# Substitutions in an antibody Fv against gacHH

The target is Rho GTPase-activating protein gacHH from Dictyostelium discoideum.

Target sequence: SNKESLPFRRDVIEKVINHLRENSLDTEGIFRLSGNMESVRGIVKSFAHGEPNLSFEVHNISNALKHYLRSLDPPLIPYEFFLMLLDARKNEDAETIRNIFWKIPSDNRVVLTLLVDLMVKISENSNVNKMNSKNLSIVFGPTILKPRTPTLDRMALMTETQLQCGIIQTFIEDFHYIF

Starting Fv, numbered sequentially along each chain: VH: EVQLVESGGDLVQPGGSLRLSCAASGFTFSTYWMNWVRQAPGKGLEWVSWISDDSSVIYYADSVKGRFTISRDNAKKSLYLQMTSLRAEDTAVYYCARDEWEYFDLWGQGTLVTVSS VL: EIVMTQSPATLSVSPGERATLSCRASQSVGSDLAWYQQKPGQAPRRLIYGASTRATGIPARFSGSGSGTEFTLTISSLQSEDFAIYYCQQYYDWPPTFGGGTKVEIK

The predicted pose of the binder on its target:
Amino acid sequence: SNKESLPFRRDVIEKVINHLRENSLDTEGIFRLSGNMESVRGIVKSFAHGEPNLSFEVHNISNALKHYLRSLDPPLIPYEFFLMLLDARKNEDAETIRNIFWKIPSDNRVVLTLLVDLMVKISENSNVNKMNSKNLSIVFGPTILKPRTPTLDRMALMTETQLQCGIIQTFIEDFHYIF
Amino acid sequence: EVQLVESGGDLVQPGGSLRLSCAASGFTFSTYWMNWVRQAPGKGLEWVSWISDDSSVIYYADSVKGRFTISRDNAKKSLYLQMTSLRAEDTAVYYCARDEWEYFDLWGQGTLVTVSS
Amino acid sequence: EIVMTQSPATLSVSPGERATLSCRASQSVGSDLAWYQQKPGQAPRRLIYGASTRATGIPARFSGSGSGTEFTLTISSLQSEDFAIYYCQQYYDWPPTFGGGTKVEIK
């Protein structure tokens, strides 16, 4: 069952990303450091209900966004794109990754563009916030790109996860080419 | 009293298996990324493996990929390294290392693994 | 993988003198470089991160500089406790890699 499944709300995600763009670029460990779990759960519920409550310390907001995105079903990058993106990453084919991105539904593309642009801005200030493209890819790889049916093979799962992270890293590092 | 303590190092034959443990204390283990780093006798440092705070992302050095498995139990504040198909070149002191922003700010004292026929 | 090369392998200096240790990366690592000190029978200790930022509790005589492919650790007035092996480590990309070490020993 999808007990943790949440609705995709583009307008909510845009508001949260814009808030983070204005308030998180200097924050050490943004998206990596934990927030208060009671606060985070409450904020995630406010996102799901379409009324984001952003009156919290920034780590609680960033954690809430991460958990909200992780709870989407289908994920931000819809399931049908998973294998195509992984194969393109395995072949180190940024052109194919770009072509696949532009096939993603337009609402998802807008949100993904805003999210990756935020990650680019954070990574450009990594001397202060400590979050470079590698760190951000680890945080967001399994969050926004996941298979419909996870493999039971441990080595295959490891390889898939590394490719998921690699795709996000490509998005960040080649942002202006892909987006 | 922030510390990491490794255990499980032993003398094993080539092809053998061994499980290393690392007990963390004095900090919130579940929020840190963790590493194993090894040092062959008289040699330099070599990174072995890395695991994220929730175990969702894992990396291995090419030299150990397929033979070693990193895992963690956040409830027990413990990090593990399951080693199989051990080779002579795996002989080393194995350190548990806490990851602070991708550099290692806290190290255990190490546990010696000797692989010899 | 990014190869880290340290020079010299051994540096012989007198107490109170300056030691300069070099670390070279096979490709740019930006400022994603750390320095560690390791004394015999002990685990490494982090000295510097971000190429030039001293870790908490590290004496001011330790300083790091450089970016891209060329990095230096300087110990401005060597104390008896500074005779050890020093390692650089890049954390720019997977896998993290260490230099081969520079042993600083008493002359």

All structures and effects on binding here are computed predictions, not measurements.

## Trial 1: T to R at position H:31

H:T31, in CDR-H1, has no lasting contact with the target (H: and L: mark the binder's heavy and light chains; target residues have no prefix). For the arginine variant, predicted binding stays about the same.

H:R31 reaches S34 and H:D54 gains a salt bridge to R70, but the H:I58 backbone loses its hydrogen bond to Q162. These changes may offset each other, and the parent sequence stays.

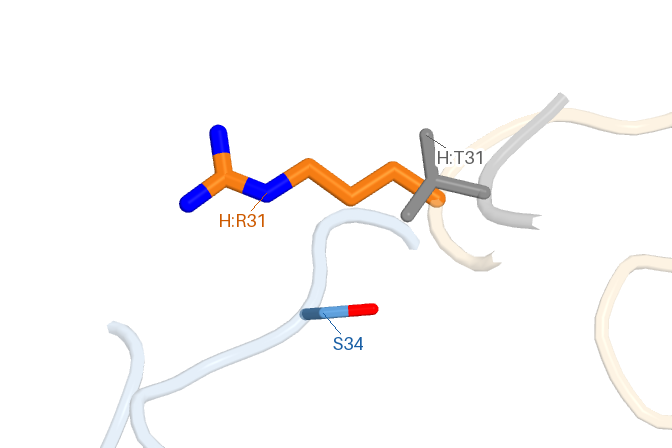
T to R at position H:31 beside target S34, with the old side chain gray, the new one orange and the target blue. These views use one predicted model apiece and draw its polar contacts as dashes; some don't hold up in repeat predictions, and the text doesn't count them.

## Trial 2: G to K at position L:30

L:G30, in CDR-L1, does not consistently touch the target. The lysine variant shows better predicted binding and becomes the parent sequence.

The lysine finds no stable partner either, although H:E102 adds a hydrogen bond to the N135 backbone. Any benefit appears indirect.

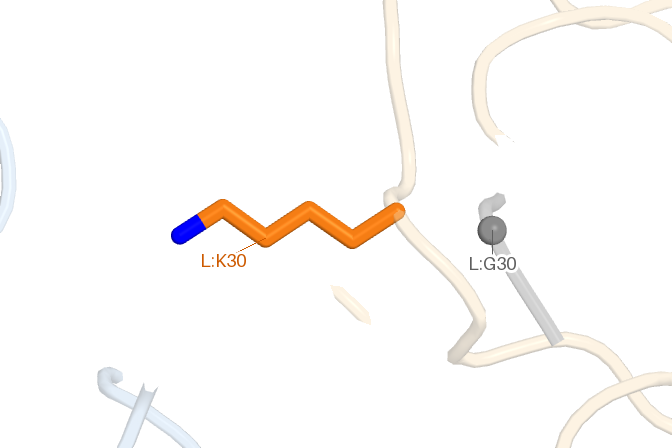
G to K at position L:30, with no target residue close enough to draw.

## Trial 3: W to E at position H:33, S to L at position H:56

H:W33, in CDR-H1, lies against R32, N135 and I138, while H:S56, in CDR-H2, grazes T161. Together, these substitutions are predicted to strongly disfavor binding, and both are dropped.

The model can no longer place the Fv reliably. Replacing a broad aromatic surface with a charge beside hydrophobic I138 is a plausible cause, though the leucine may contribute.

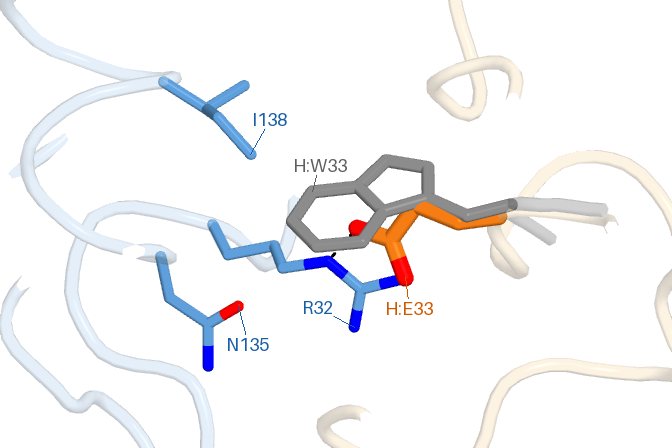
W to E at position H:33, with target R32, N135 and I138.

## Trial 4: W to L at position H:101

H:W101, in CDR-H3, spreads across target loop residues E28, G29, R32, L33 and K130. Per the model, leucine probably impairs recognition, so tryptophan stays.

H:L101 keeps R32 and K130 and picks up M131, but gives up E28, G29 and L33. Hydrophobicity alone seems insufficient: covering these loops probably takes a wide, flat ring.

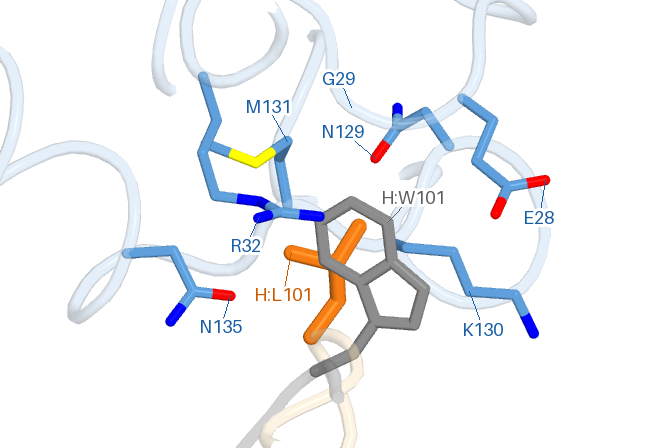
W to L at position H:101, with target residues including E28, G29, R32, K130 and M131.

## Trial 5: W to F at position H:50, K to R at position L:30

H:W50, in CDR-H2, rests on I138, while L:K30 has no regular partner. For this variant, computed binding improves, and both substitutions are carried forward.

H:F50 still meets I138, and L:R30 remains unengaged. Elsewhere, H:D99 forms a salt bridge with R32, H:W33 reaches V139 and H:W101 reaches M131. The smaller ring may let its neighbors settle closer, but neither substitution is tested alone.

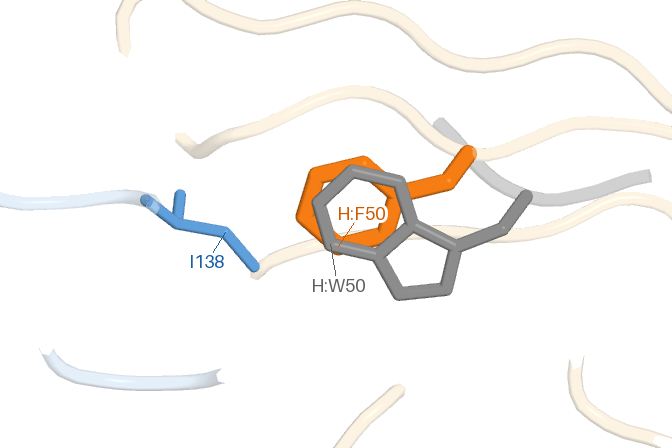
W to F at position H:50, with target I138.

## Trial 6: D to S at position H:54, S to G at position H:55

In CDR-H2, H:D54 only brushes R70, and H:S55 makes no sustained contact. The variant shows essentially unchanged predicted binding and is not kept.

Neither new residue engages the target. H:T69 gains a hydrogen bond to R154 while H:E102 loses one to N135. The original side chains apparently contribute little.

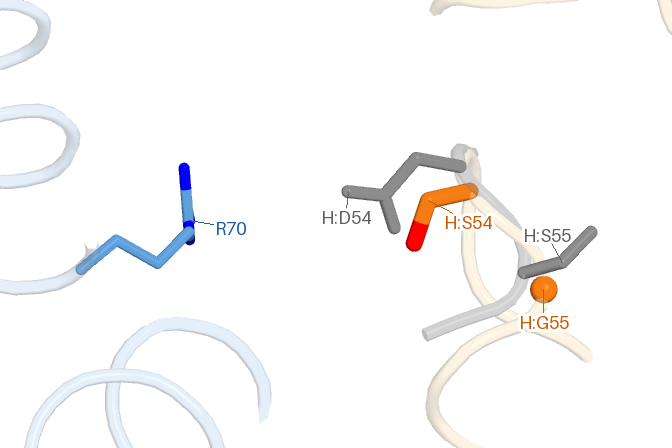
D to S at position H:54 and S to G at position H:55, with target R70.

## Trial 7: E to D at position H:102, W to L at position L:94

H:E102, in CDR-H3, hydrogen bonds to N132 and N135 and leans on K134. L:W94, in CDR-L3, covers K134 and I138. The pair strongly disfavors binding in the model and is discarded.

No dependable bound structure emerges. Both side chains shrink around K134, which may undermine that patch, but this trial cannot divide the blame.

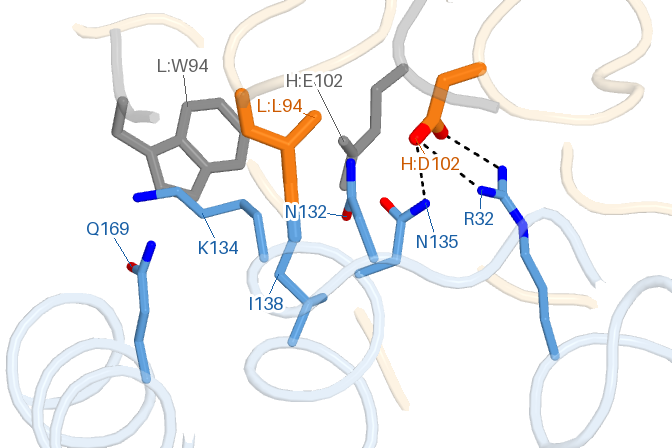
E to D at position H:102 and W to L at position L:94, with target residues including N132, K134, N135 and I138.

## Trial 8: E to D at position H:102, G to D at position L:50

H:E102 again starts against N132, K134 and N135, while L:G50, in CDR-L2, has no firm contact. Per the model, these substitutions probably leave recognition intact. The parent sequence stays.

H:D102 forms a salt bridge with K134 and hydrogen bonds to N135, and L:D50 pairs with K130. Packing against V139 and M131 is lost. Tolerance of the shorter acid points to the loss of L:W94 as the likelier problem in trial 7, unless L:D50 compensates here.

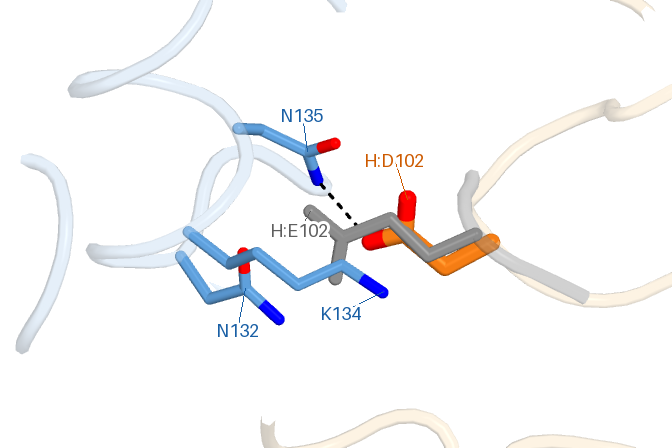
E to D at position H:102, with target N132, K134 and N135.

## Trial 9: D to F at position H:54, S to G at position H:55, G to D at position L:50

Of the old residues, only H:D54 touches the target, lightly, at R70. For this variant, predicted binding deteriorates, and nothing is kept.

L:D50 again pairs with K130, while H:F54 and H:G55 find no partner. R32 trades its bonds to H:D99 and H:E100 for bonds to H:T31 and H:D53. Because the other substitutions have appeared in neutral variants, the bulky phenylalanine is the main suspect, though it is not isolated.

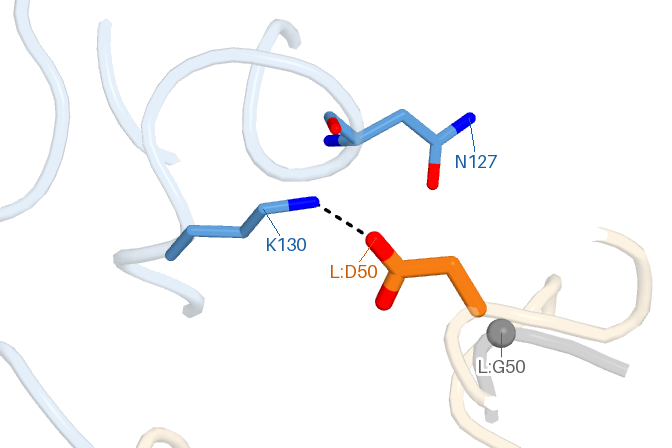
G to D at position L:50, with target N127 and K130.

## Trial 10: Y to A at position H:103, G to D at position L:50, Y to W at position L:91

H:Y103, in CDR-H3, and L:G50 lack stable contacts, and L:Y91, in CDR-L3, skims N132 and K134. The variant shows better modelled binding and becomes the parent sequence.

L:W91 lies against K134, L:D50 pairs with K130, and H:A103 stays uninvolved. H:E102 gains a salt bridge to K134, although H:W101 releases R32 and M131. Lysine suits a ring along its carbon chain and an acid at its tip, which may explain the gain, but credit belongs to the combination.

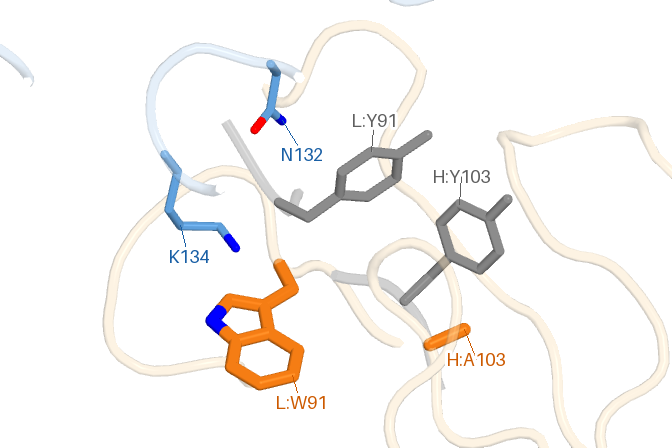
Y to W at position L:91 and Y to A at position H:103, with target N132 and K134.

## Trial 11: E to K at position H:100, A to Y at position H:103, W to Y at position L:91

H:E100, in CDR-H3, just reaches R32, H:A103 has no partner, and L:W91 rests on K134. These substitutions are predicted to disfavor binding and are dropped.

L:Y91 hydrogen bonds to K134 through its backbone, while H:K100 and H:Y103 make no lasting contact. Losing the larger ring against K134 may matter, but its effect cannot be separated from the other changes.

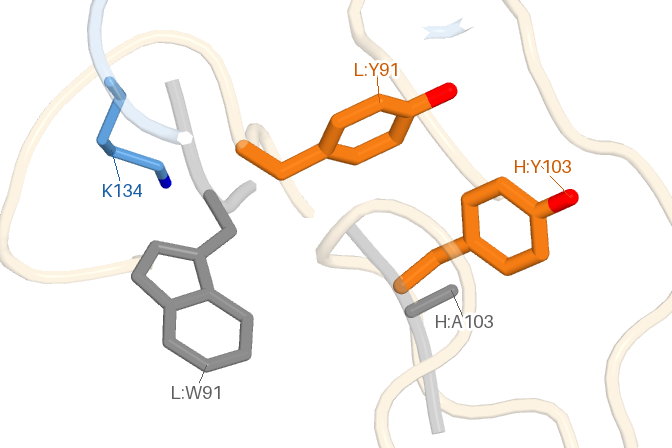
W to Y at position L:91 and A to Y at position H:103, with target K134.

## Trial 12: E to D at position H:102, D to Y at position L:50

H:E102 holds K134 by a salt bridge and N135 by a hydrogen bond, and L:D50 pairs with K130. Per the model, the substitutions probably enhance recognition, and both enter the parent sequence.

H:D102 preserves the glutamate's interactions, and L:Y50 exchanges the salt bridge for packing against N127 and K130. New hydrogen bonds join L:D93 to Q169 and the L:W91 backbone to K134. The pair may seat the light chain better.

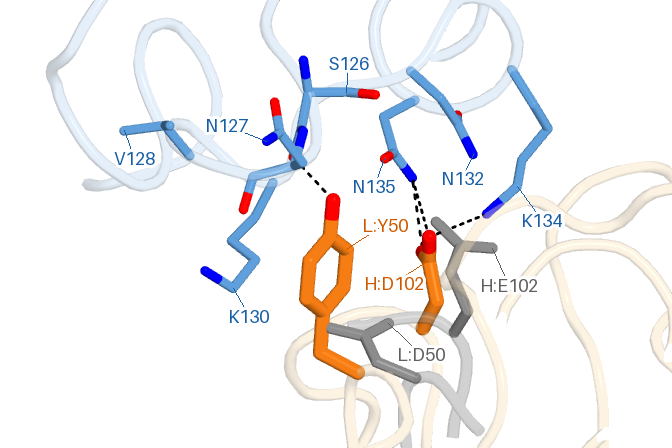
E to D at position H:102 and D to Y at position L:50, with target residues including N127, K130, K134 and N135.

## Trial 13: G to D at position H:66

Framework residue H:G66 has only glancing contact with M155. For the aspartate variant, binding is expected to persist unchanged, and the parent sequence stays.

H:D66 is equally peripheral. A hydrogen bond from H:T69 to R154 appears as that from L:D93 to Q169 disappears, possibly an even trade.

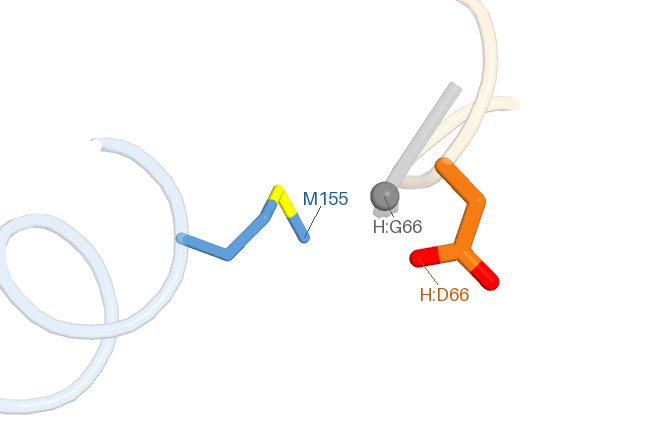
G to D at position H:66, with target M155.

## Trial 14: Y to L at position H:59, D to Q at position L:32, Y to W at position L:50

H:Y59, in CDR-H2, rests on Q162. L:D32, in CDR-L1, hydrogen bonds to N132, and L:Y50 covers N127 and K130. The variant shows poorer predicted binding and is set aside.

H:L59 still meets Q162 and L:W50 contacts S126, K130 and N132, but L:Q32 loses the hydrogen bond. H:D102 also loses its salt bridge to K134, and H:W101 leaves E28 and G29. The larger light-chain residues may push CDR-H3 out of position.

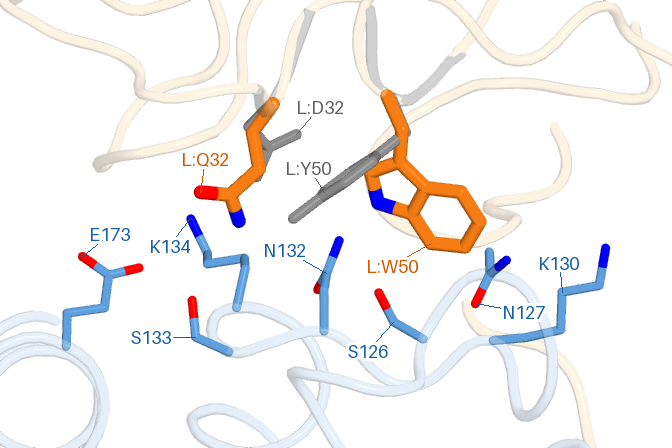
Y to W at position L:50 and D to Q at position L:32, with the old binder overlaid on the new pose near target S126, K130, N132 and K134.

## Trial 15: R to K at position L:30, Y to D at position L:50

L:R30 now hydrogen bonds to the S123 backbone, and L:Y50 lies on N127 and K130. The substitutions have a roughly neutral influence on computed binding and are not kept.

L:K30 loses the backbone bond, while L:D50 restores the salt bridge to K130. That lysine apparently accepts either an acid or a ring, so tyrosine alone may not explain trial 12.

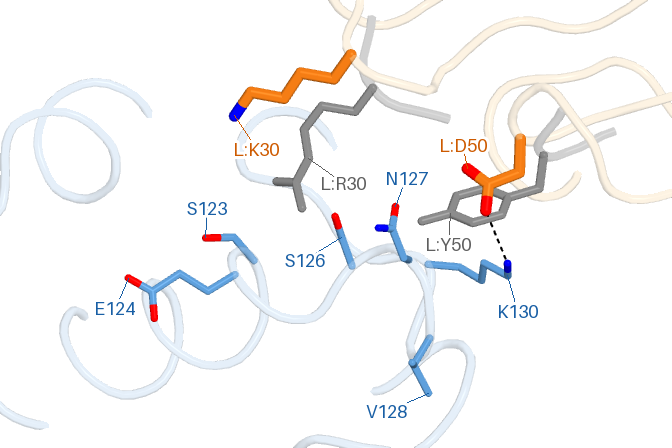
Y to D at position L:50 and R to K at position L:30, with target residues including S123, E124, N127 and K130.

## Trial 16: N to H at position H:35, G to D at position H:66

H:N35, in CDR-H1, has no persistent target contact, and H:G66 grazes M155. Per the model, the pair probably enhances recognition, and both are carried forward.

H:H35 does not engage the target and H:D66 remains marginal, but L:W91 now reaches I138 and H:T69 bonds to R154. Since H:D66 alone is neutral in the same parent sequence, histidine seems to make the difference, alone or with the aspartate, perhaps by adjusting packing beneath the loops.

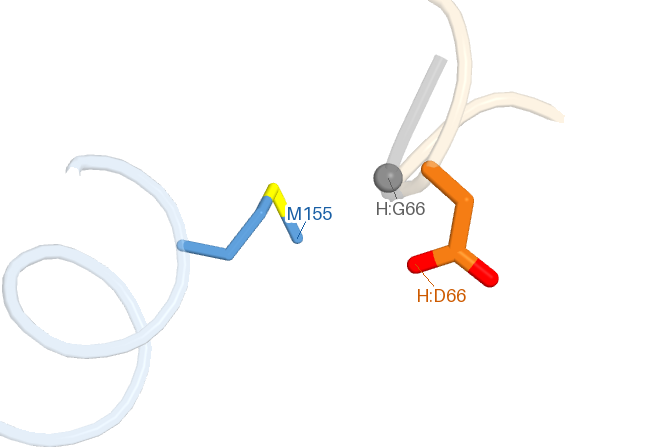
G to D at position H:66, beside target M155.

## Trial 17: R to K at position H:98, E to K at position H:100, L to I at position H:106, A to H at position L:34

None of these CDR-H3 and CDR-L1 residues reliably touches the target in the parent sequence. For this variant, predicted binding improves slightly, and all four substitutions are kept.

Only H:K100 reaches the target, brushing R32, so the contacts do not explain the gain. Its tolerance here suggests that this lysine is not the main problem in trial 11.

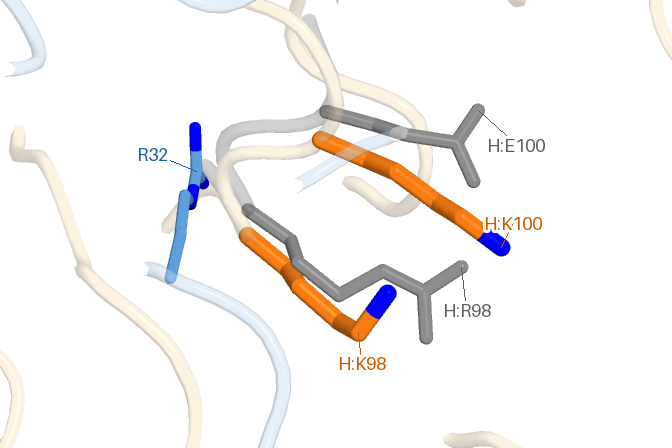
E to K at position H:100 and R to K at position H:98, with target R32.

## The best design and what the predictions favor

The trial 17 variant is the best overall, with far better predicted binding than the start and a confidently modelled interface. Its changed residues are H:H35, H:F50, H:D66, H:K98, H:K100, H:D102, H:A103, H:I106, L:R30, L:H34, L:Y50 and L:W91.

Final sequence: VH: EVQLVESGGDLVQPGGSLRLSCAASGFTFSTYWMHWVRQAPGKGLEWVSFISDDSSVIYYADSVKDRFTISRDNAKKSLYLQMTSLRAEDTAVYYCAKDKWDAFDIWGQGTLVTVSS VL: EIVMTQSPATLSVSPGERATLSCRASQSVRSDLHWYQQKPGQAPRRLIYYASTRATGIPARFSGSGSGTEFTLTISSLQSEDFAIYYCQQWYDWPPTFGGGTKVEIK

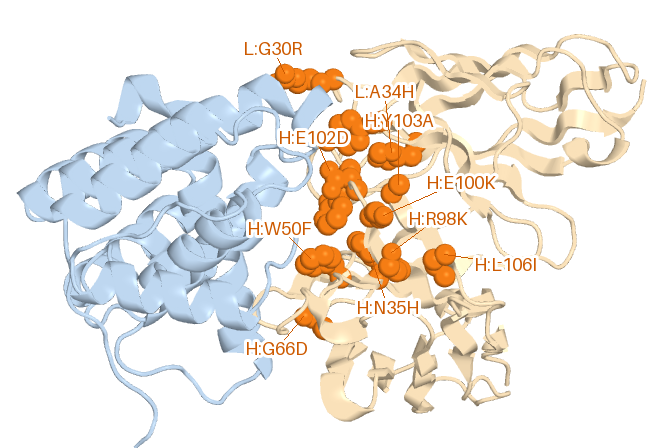
The final complex, with the target pale blue, the binder pale orange and side chains that differ from the start as orange spheres.

The predictions favor aromatic rings around the target helix bearing K134 and I138, supplied by H:W33, H:F50, L:W91 and L:W94. They also favor tryptophan at H:101, spanning E28, G29, L33 and K130. H:V57, H:Y59 and H:Y60 extend the packing to the stretch from M158 to C165.

Acids suit the target's basic residues: H:D99 pairs with R32, and either aspartate or glutamate at H:102 pairs with K134. Tyrosine or aspartate at L:50 can serve K130. Polar light-chain residues add hydrogen bonds, from L:R30 to the E124 backbone, L:S31 to N127, L:D32 to N132 and L:D93 to Q169.

The predictions argue against leucine at H:101. From combined substitutions, they also caution against giving up tryptophan at H:33 or L:94, placing phenylalanine at H:54, or enlarging L:32 and L:50 together. Positions without direct contacts still deserve attention, since changes at L:30 and H:35 improve modelled binding without themselves gaining a partner at that step.